# Side-chain swaps in a nanobody against an archaeal ArsR-type protein

An arginine on a helix, followed by a glutamate, a glycine and another arginine, marked the site. It belonged to our target, an HTH arsR-type domain-containing protein from Pyrodictium occultum.

The target sequence: MVVMEVIFVEEHPLRARILQLLREHGAVYYSELLRSLEASRATLSWHLYVLLREGRVGAIRYRRYTIYYLRGRELEAVRSIAGRDRLFCSVLRDLAAGARPEEVAARYGISVRGLEGLRELARRLRGRLDEVCGEEQNVGE

The starting nanobody: EVQLVESGGGLVQAGESLRLSCAASGSISSINYWGWYRQPPGKQREGVAAIYWNGDIEYAESVKGRFAISKANAKNTVYLQMNSLRPEDTAVYYCKVIYGEYIYWGQGTQVTVSS

This is the structural model for those sequences.
Amino acid sequence: MVVMEVIFVEEHPLRARILQLLREHGAVYYSELLRSLEASRATLSWHLYVLLREGRVGAIRYRRYTIYYLRGRELEAVRSIAGRDRLFCSVLRDLAAGARPEEVAARYGISVRGLEGLRELARRLRGRLDEVCGEEQNVGE
Amino acid sequence: EVQLVESGGGLVQAGESLRLSCAASGSISSINYWGWYRQPPGKQREGVAAIYWNGDIEYAESVKGRFAISKANAKNTVYLQMNSLRPEDTAVYYCKVIYGEYIYWGQGTQVTVSS
């Protein structure tokens, strides 16, 4: 509730550091931000909220993780996450092709909640997933 | 790169209205954030009104009910309608735009409200 007035404040050094980490790594998990920044959970969450409100940062959930990235650099974010999780590109491709979240969840052993936000990311990148995930193999195993 | 051009400032009498405009130049698909700030003489710059990327609008308490922020996405332009102006609204007004990860500021336009 009081949060709205604070959003008018000038750039804060911690937000500059968050943006730097996201620029350097493409995507960063919440726990990694917490470890990299000497800040309380409350302080970090506040600054992430400001960045989300300003549209500078986006967030997704994947499996049990919350992952942050720079808006406008979604391809870099996908590349970063895909380099850390072998299934990520397959999950995104299925969602981009219109697979239902329940179906994708069952296929990959992920909860439906662990796919929240990924459908929108997949739609935004549908025609460009091959740039970061490589070409899809259509042959069987 | 984004460049901002502000217009609409000037000298007015207390009680009158002004409308400020801020046009963002360049081929840009969407602006994340539009904001108006002002710097009164001898004081620090302060926020006046903002439109966030999710469409939420916020006003400084001192201008609620008198000022209105709006945007025209097709023109990449934000407006500030300032009604019932008071001498304490005298300031240089700046627009602030966020596109991608970066913040951009306009050059400022002077608004002077005489009694």

Every structure and binding effect here, however plausible, was computed rather than measured. Numbering runs sequentially along each chain, without an antibody scheme.

At the start, the binder's CDR1 and CDR2 met the target from Leu52 to Gly55, while CDR3 reached target Arg23, Arg56 and Arg73. Each mutant was compared with the reference, the best design so far.

## Y52W/G100E/I103T

Y52W/G100E/I103T made the nanobody bind far worse in prediction. Its Tyr52 had rested against target Arg53, Ile103 against target Arg56, and Gly100 had grazed the site. The mutant had no reliable placement, so we could not single out a swap.

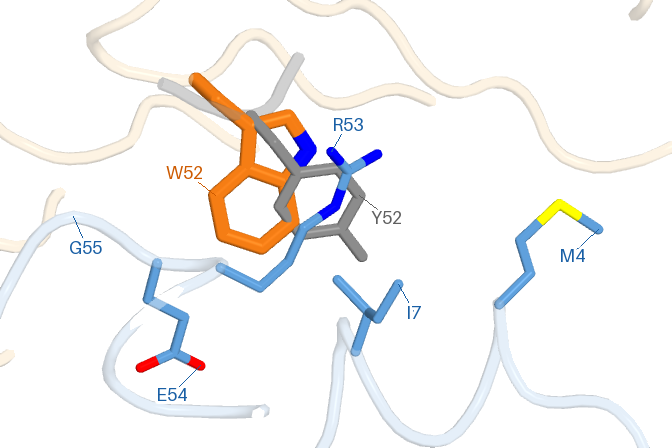
Y52W near target Arg53 and Glu54, with the old side chain gray, the new one orange and target residues blue. Here and below, any dashes link polar atoms that lie close in one sampled model; some don't hold up in repeat predictions, and the text doesn't count them.

## A50S/G100N/I103E

Next came A50S/G100N/I103E, predicted to bind much more weakly than the reference. All three swaps added polarity, and one replaced the isoleucine lying against target Arg56. No dependable complex emerged to show which mattered.

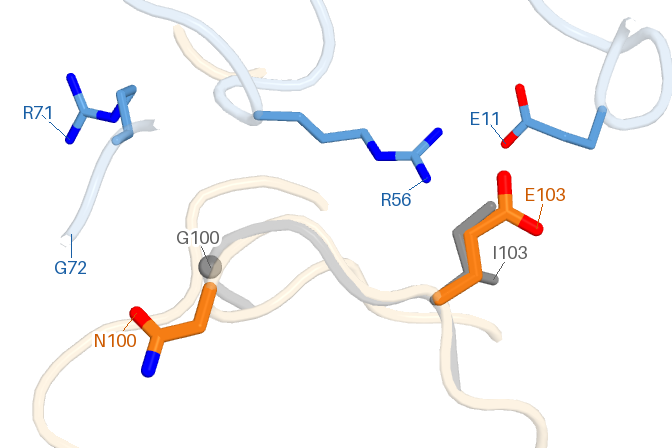
I103E and G100N on the earlier pose, near target Glu11, Arg56 and Arg71.

## Y33F/E58K

Swapped into the reference, Y33F/E58K left predicted binding about the same. In CDR1, either ring only brushed target Glu54. In CDR2, Lys58 traded contact with target Met4 and a backbone hydrogen bond to target Glu5 for a salt bridge with Glu5, apparently an even exchange.

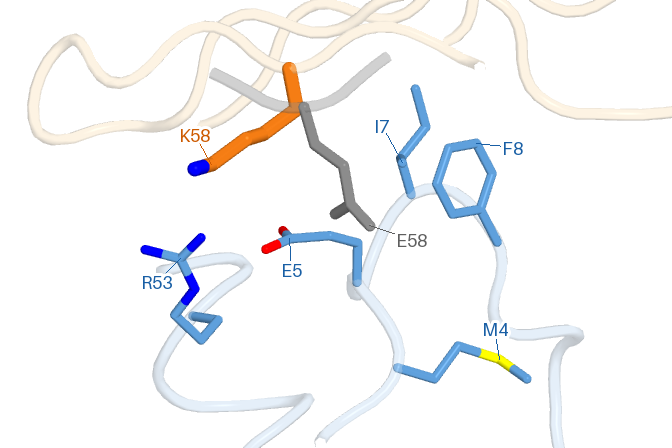
E58K beside target Met4 and Glu5.

## D56E/E58S/I98F

The D56E/E58S/I98F mutant was by far the weaker predicted binder. It altered a marginal contact with target Arg53, the glutamate beside target Met4 and Glu5, and the isoleucine against target Glu54 and Arg56. Its pose was too uncertain to interpret.

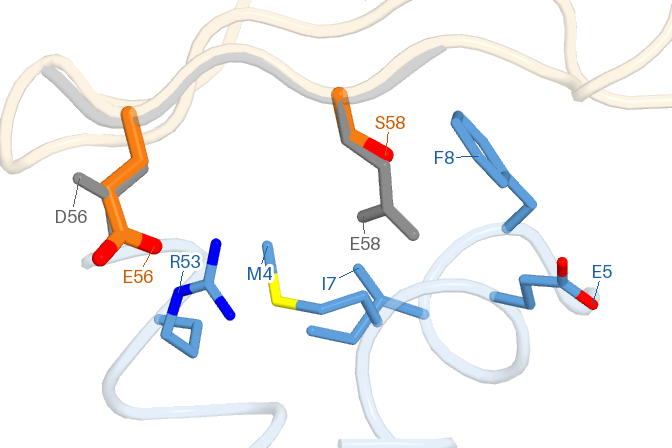
E58S and D56E on the earlier pose, near target Glu5 and Arg53.

## I98D

With I98D alone, computed binding came out far weaker, and no trustworthy pose remained. The binder's Ile98 had nestled against target Glu54 and Arg56. Aspartate probably sacrificed that nonpolar contact while bringing negative charge close to the glutamate.

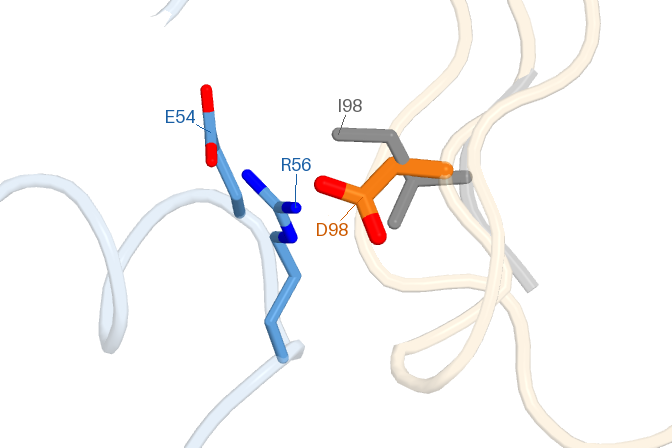
I98D on the earlier pose, beside target Glu54 and Arg56.

## E58L/I103R

The E58L/I103R form was expected to grip much less tightly. Leucine could not repeat Glu58's hydrogen bond to target Glu5, and arginine might have repelled target Arg56. Without a settled pose, both explanations stayed tentative.

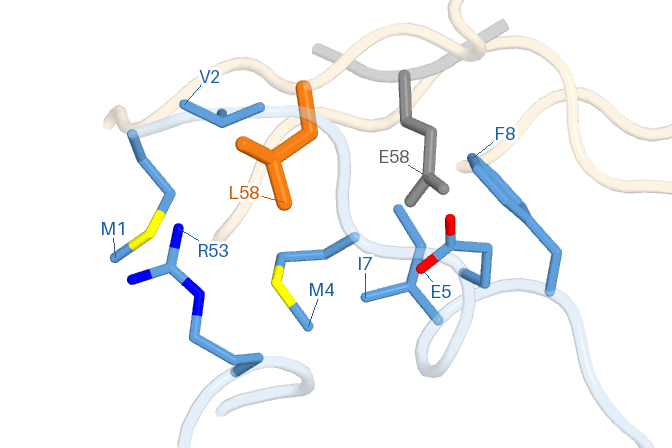
E58L near target Met4, Glu5 and Arg53.

## N32H

N32H made little difference to predicted binding. The CDR1 histidine still touched target Gly55 but lost asparagine's hydrogen bond to its backbone. A new contact between binder Ala60 and target Phe8 may have compensated.

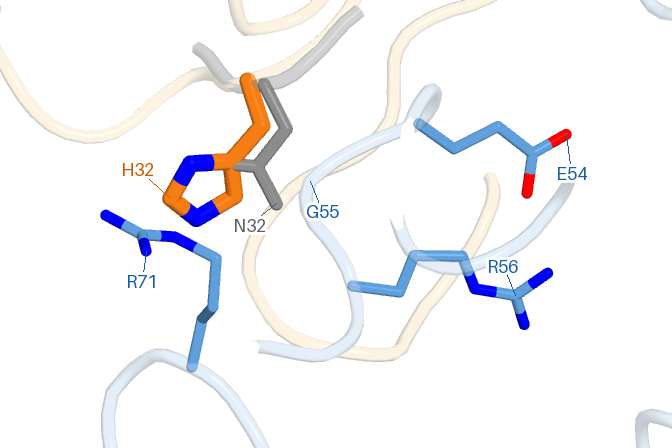
N32H beside target Glu54 and Gly55.

## G100S/I103G

We turned to G100S/I103G, which bound more weakly in the model and lacked a convincing pose. Losing the side chain against target Arg56 could have hurt, as could shifting glycine's flexibility along CDR3.

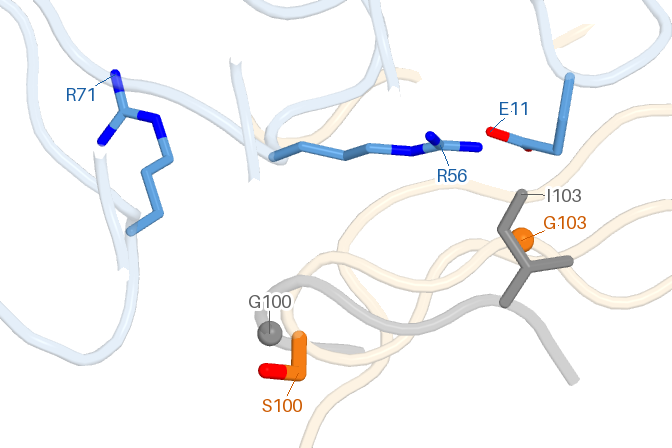
G100S and I103G near target Glu11, Arg56 and Arg71.

## G100Y

Introduced into the reference, G100Y boosted predicted binding. Glycine had only skimmed target Gly55, Arg56 and Arg71, whereas tyrosine lay against target Gly72, whose exposed backbone plausibly suited a flat ring. Binder Glu58 also gained a salt bridge to target Arg53. This mutant became the reference.

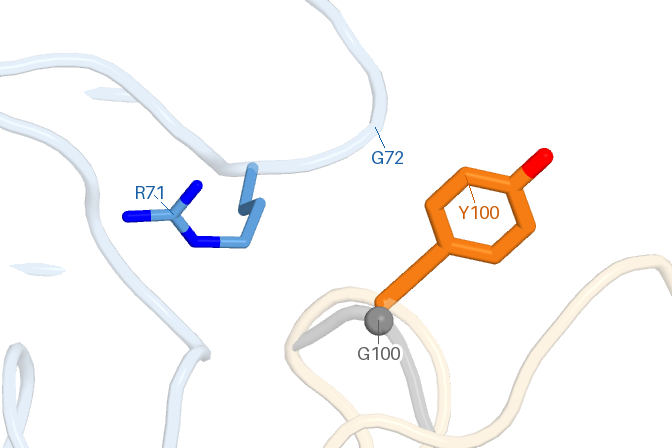
G100Y beside target Arg71 and Gly72.

## I98F

Built from that reference, I98F was the much weaker predicted binder. Phenylalanine still met target Glu54 and Arg56, and binder Ile103 now touched target Glu11. Those contacts did not explain the drop, though crowding in this version of CDR3 was possible.

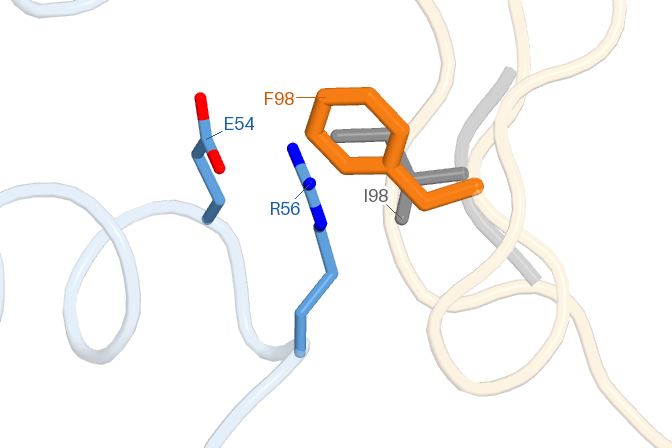
I98F between target Glu54 and Arg56.

## N32R

With N32R, modelled binding came out weaker. Arginine kept contact with target Gly55 but lost the backbone hydrogen bond, and binder Glu58 left target Glu5. Histidine had lost that bond harmlessly, so the likelier problem was positive charge now reaching target Arg71.

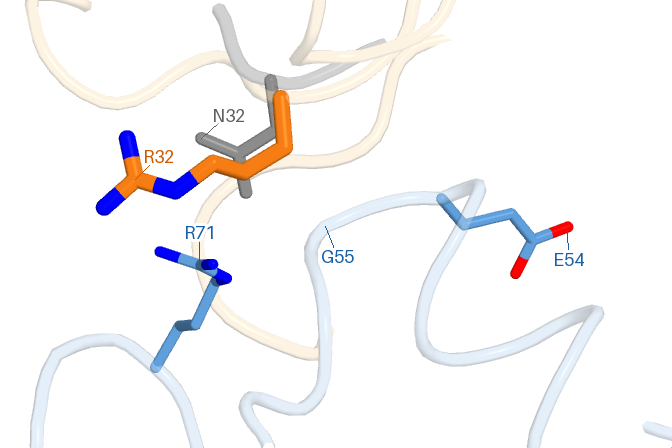
N32R near target Gly55 and Arg71, with the old binder laid onto the new pose.

## Y52D/I98M/E101D

The Y52D/I98M/E101D form gripped far less tightly in prediction, with no credible pose. It removed the ring against target Val6 and Arg53, reshaped the contact with target Glu54, and shortened the glutamate bridging target Arg23 and Arg73. Any of these could have contributed.

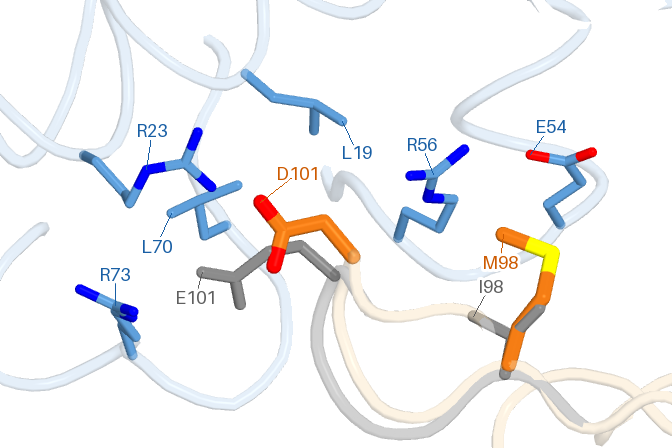
E101D and I98M on the earlier pose, near target Arg23, Glu54, Arg56 and Arg73.

## Y52R/I98T

Y52R/I98T made predicted binding far worse. The new residues hydrogen-bonded to the backbone of target Arg53 and Glu54, respectively, but binder Arg52 sat near Arg53's like charge. The pose shifted, and binder Trp53 lost its hydrogen bond to target Leu52. Repulsion and reduced nonpolar contact may have outweighed the new bonds.

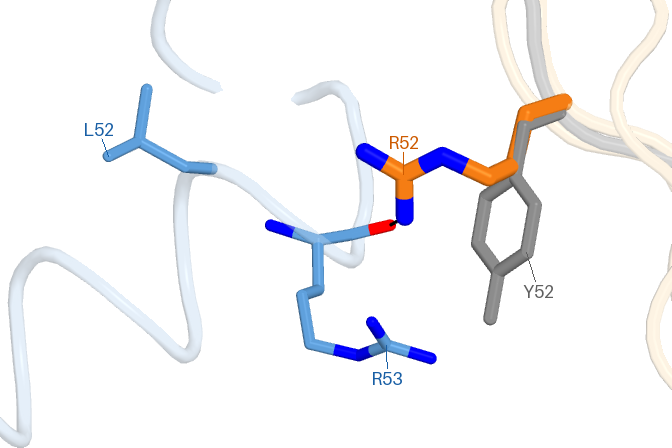
Y52R near target Leu52 and Arg53, with the old binder laid onto the new pose.

## N32S/W53Y

Then came N32S/W53Y, predicted to bind more strongly. Serine hydrogen-bonded to the backbone of target Glu54 instead of Gly55. Tyrosine kept tryptophan's contacts with target Gly55 and Arg71, exchanging a bond to target Leu52 for a backbone-to-backbone bond with target Arg53. Binder Tyr100 also reached Arg71. The smaller pair perhaps seated better, and both swaps entered the reference.

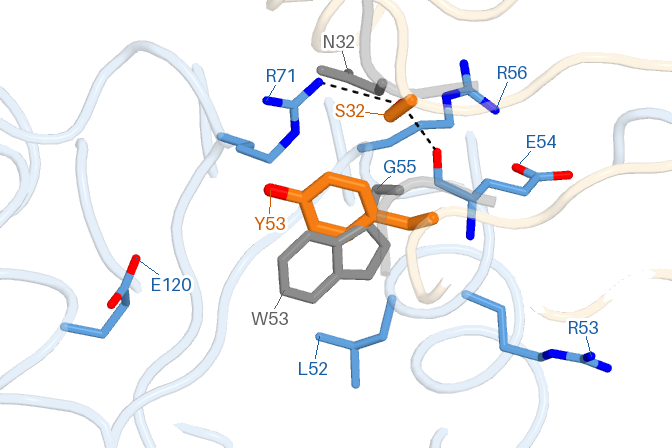
W53Y and N32S along the target from Leu52 to Arg56, with Arg71 nearby.

## Y53K/Y100F

Placed in the reference, Y53K/Y100F impaired predicted binding. Phe100 preserved the contacts with target Arg71 and Gly72. Lys53 lost tyrosine's contacts and put positive charge near target Arg71 and Arg124, making it the likelier cause.

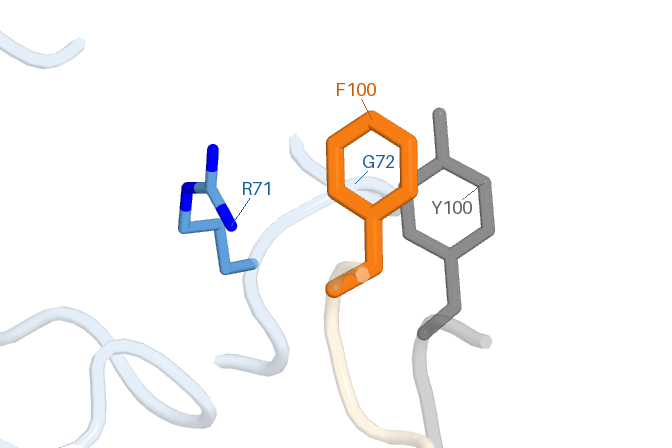
Y100F beside target Arg71 and Gly72.

## Y52F/I98F/I103A

The Y52F/I98F/I103A mutant was the stronger predicted binder and became the reference. Phe52 stayed against target Arg53 and Phe98 against target Glu54 and Arg56, while Ala103 let go of Arg56. Binder Ser32 and Tyr37 gained hydrogen bonds to the backbone of target Gly55 and Phe8, respectively. Since I98F alone had fared badly, alanine may have made room for the ring, although other positions had changed too.

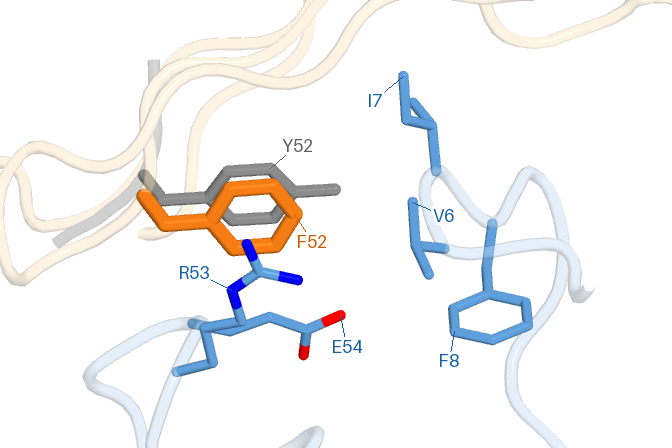
Y52F near target Val6, Ile7 and Arg53.

## S30D/E58N/Y100G

With S30D/E58N/Y100G, predicted binding came out weaker. Asp30 gained salt bridges to target Arg71 and Arg124, but Asn58 reduced the bridge with target Arg53 to a hydrogen bond. Gly100 gave up the ring contacts with target Arg71 and Gly72, reversing an earlier gain. The new bridges apparently could not compensate.

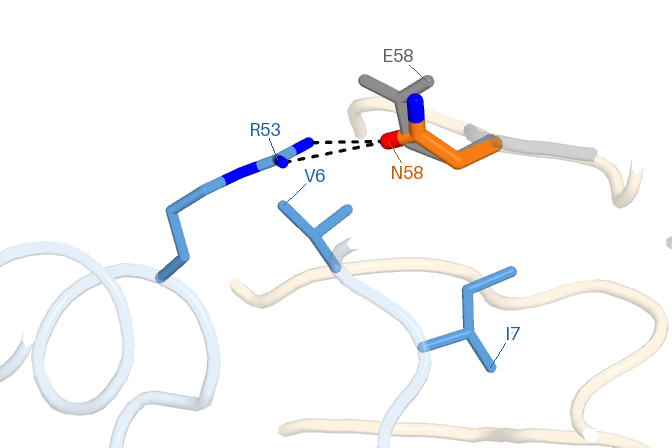
E58N beside target Val6, Ile7 and Arg53.

## Y59S/E101Q

The Y59S/E101Q form was expected to grip less tightly. Binder position 59 only grazed target Ile7 either way. Gln101 kept the backbone hydrogen bond with target Arg56 and contact with target Leu70, but lost the salt bridges to target Arg23 and Arg73, which probably explained the decline.

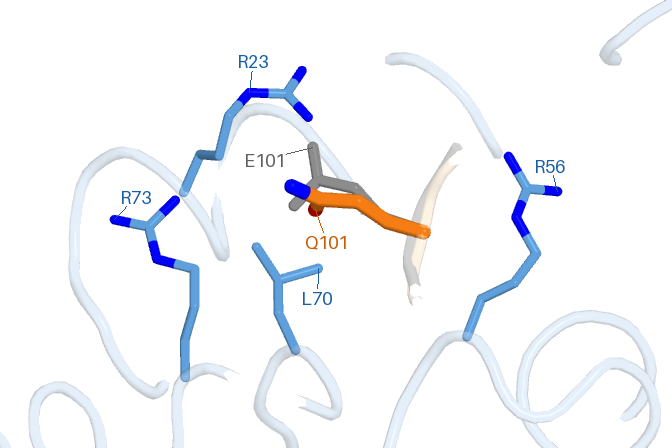
E101Q among target Arg23, Arg56, Leu70 and Arg73.

## What this target asked of a binder

The best design carried N32S/Y52F/W53Y/I98F/G100Y/I103A and was predicted to bind far better than the start.

Its sequence: EVQLVESGGGLVQAGESLRLSCAASGSISSISYWGWYRQPPGKQREGVAAIFYNGDIEYAESVKGRFAISKANAKNTVYLQMNSLRPEDTAVYYCKVFYYEYAYWGQGTQVTVSS

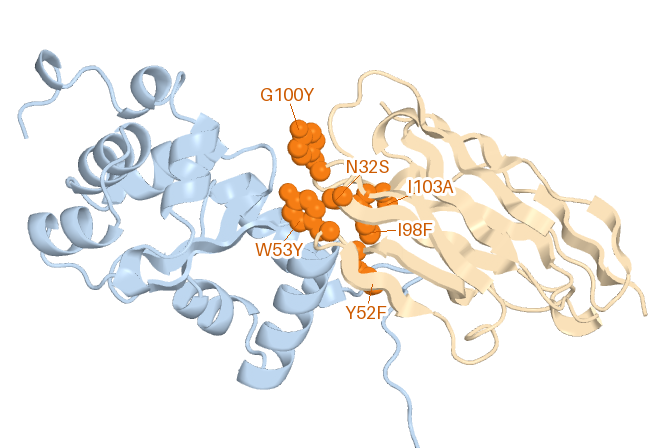
The final complex, with the target pale blue, the binder pale orange and changed side chains as orange spheres.

The predictions favored acids and aromatic rings against this arginine-rich site. The binder's Glu101 bridged target Arg23 and Arg73, while Asp56 and Glu58 paired with target Arg53. Rings at binder positions 52, 53 and 100 covered target Arg53, Gly55, Arg71 and Gly72. A small polar Ser32 bonded to the target backbone, and framework Tyr37 and Trp105 met the target's nonpolar stretch from Ile7 to Val9.

Binder position 98 did best with a hydrophobic side chain against target Glu54 and Arg56, though phenylalanine appeared in an improved mutant only alongside Phe52 and Ala103. The predictions argued against aspartate at 98, against neutralizing Glu101, and against positive charge at 32, 52 or 53, where the target's arginines were close by.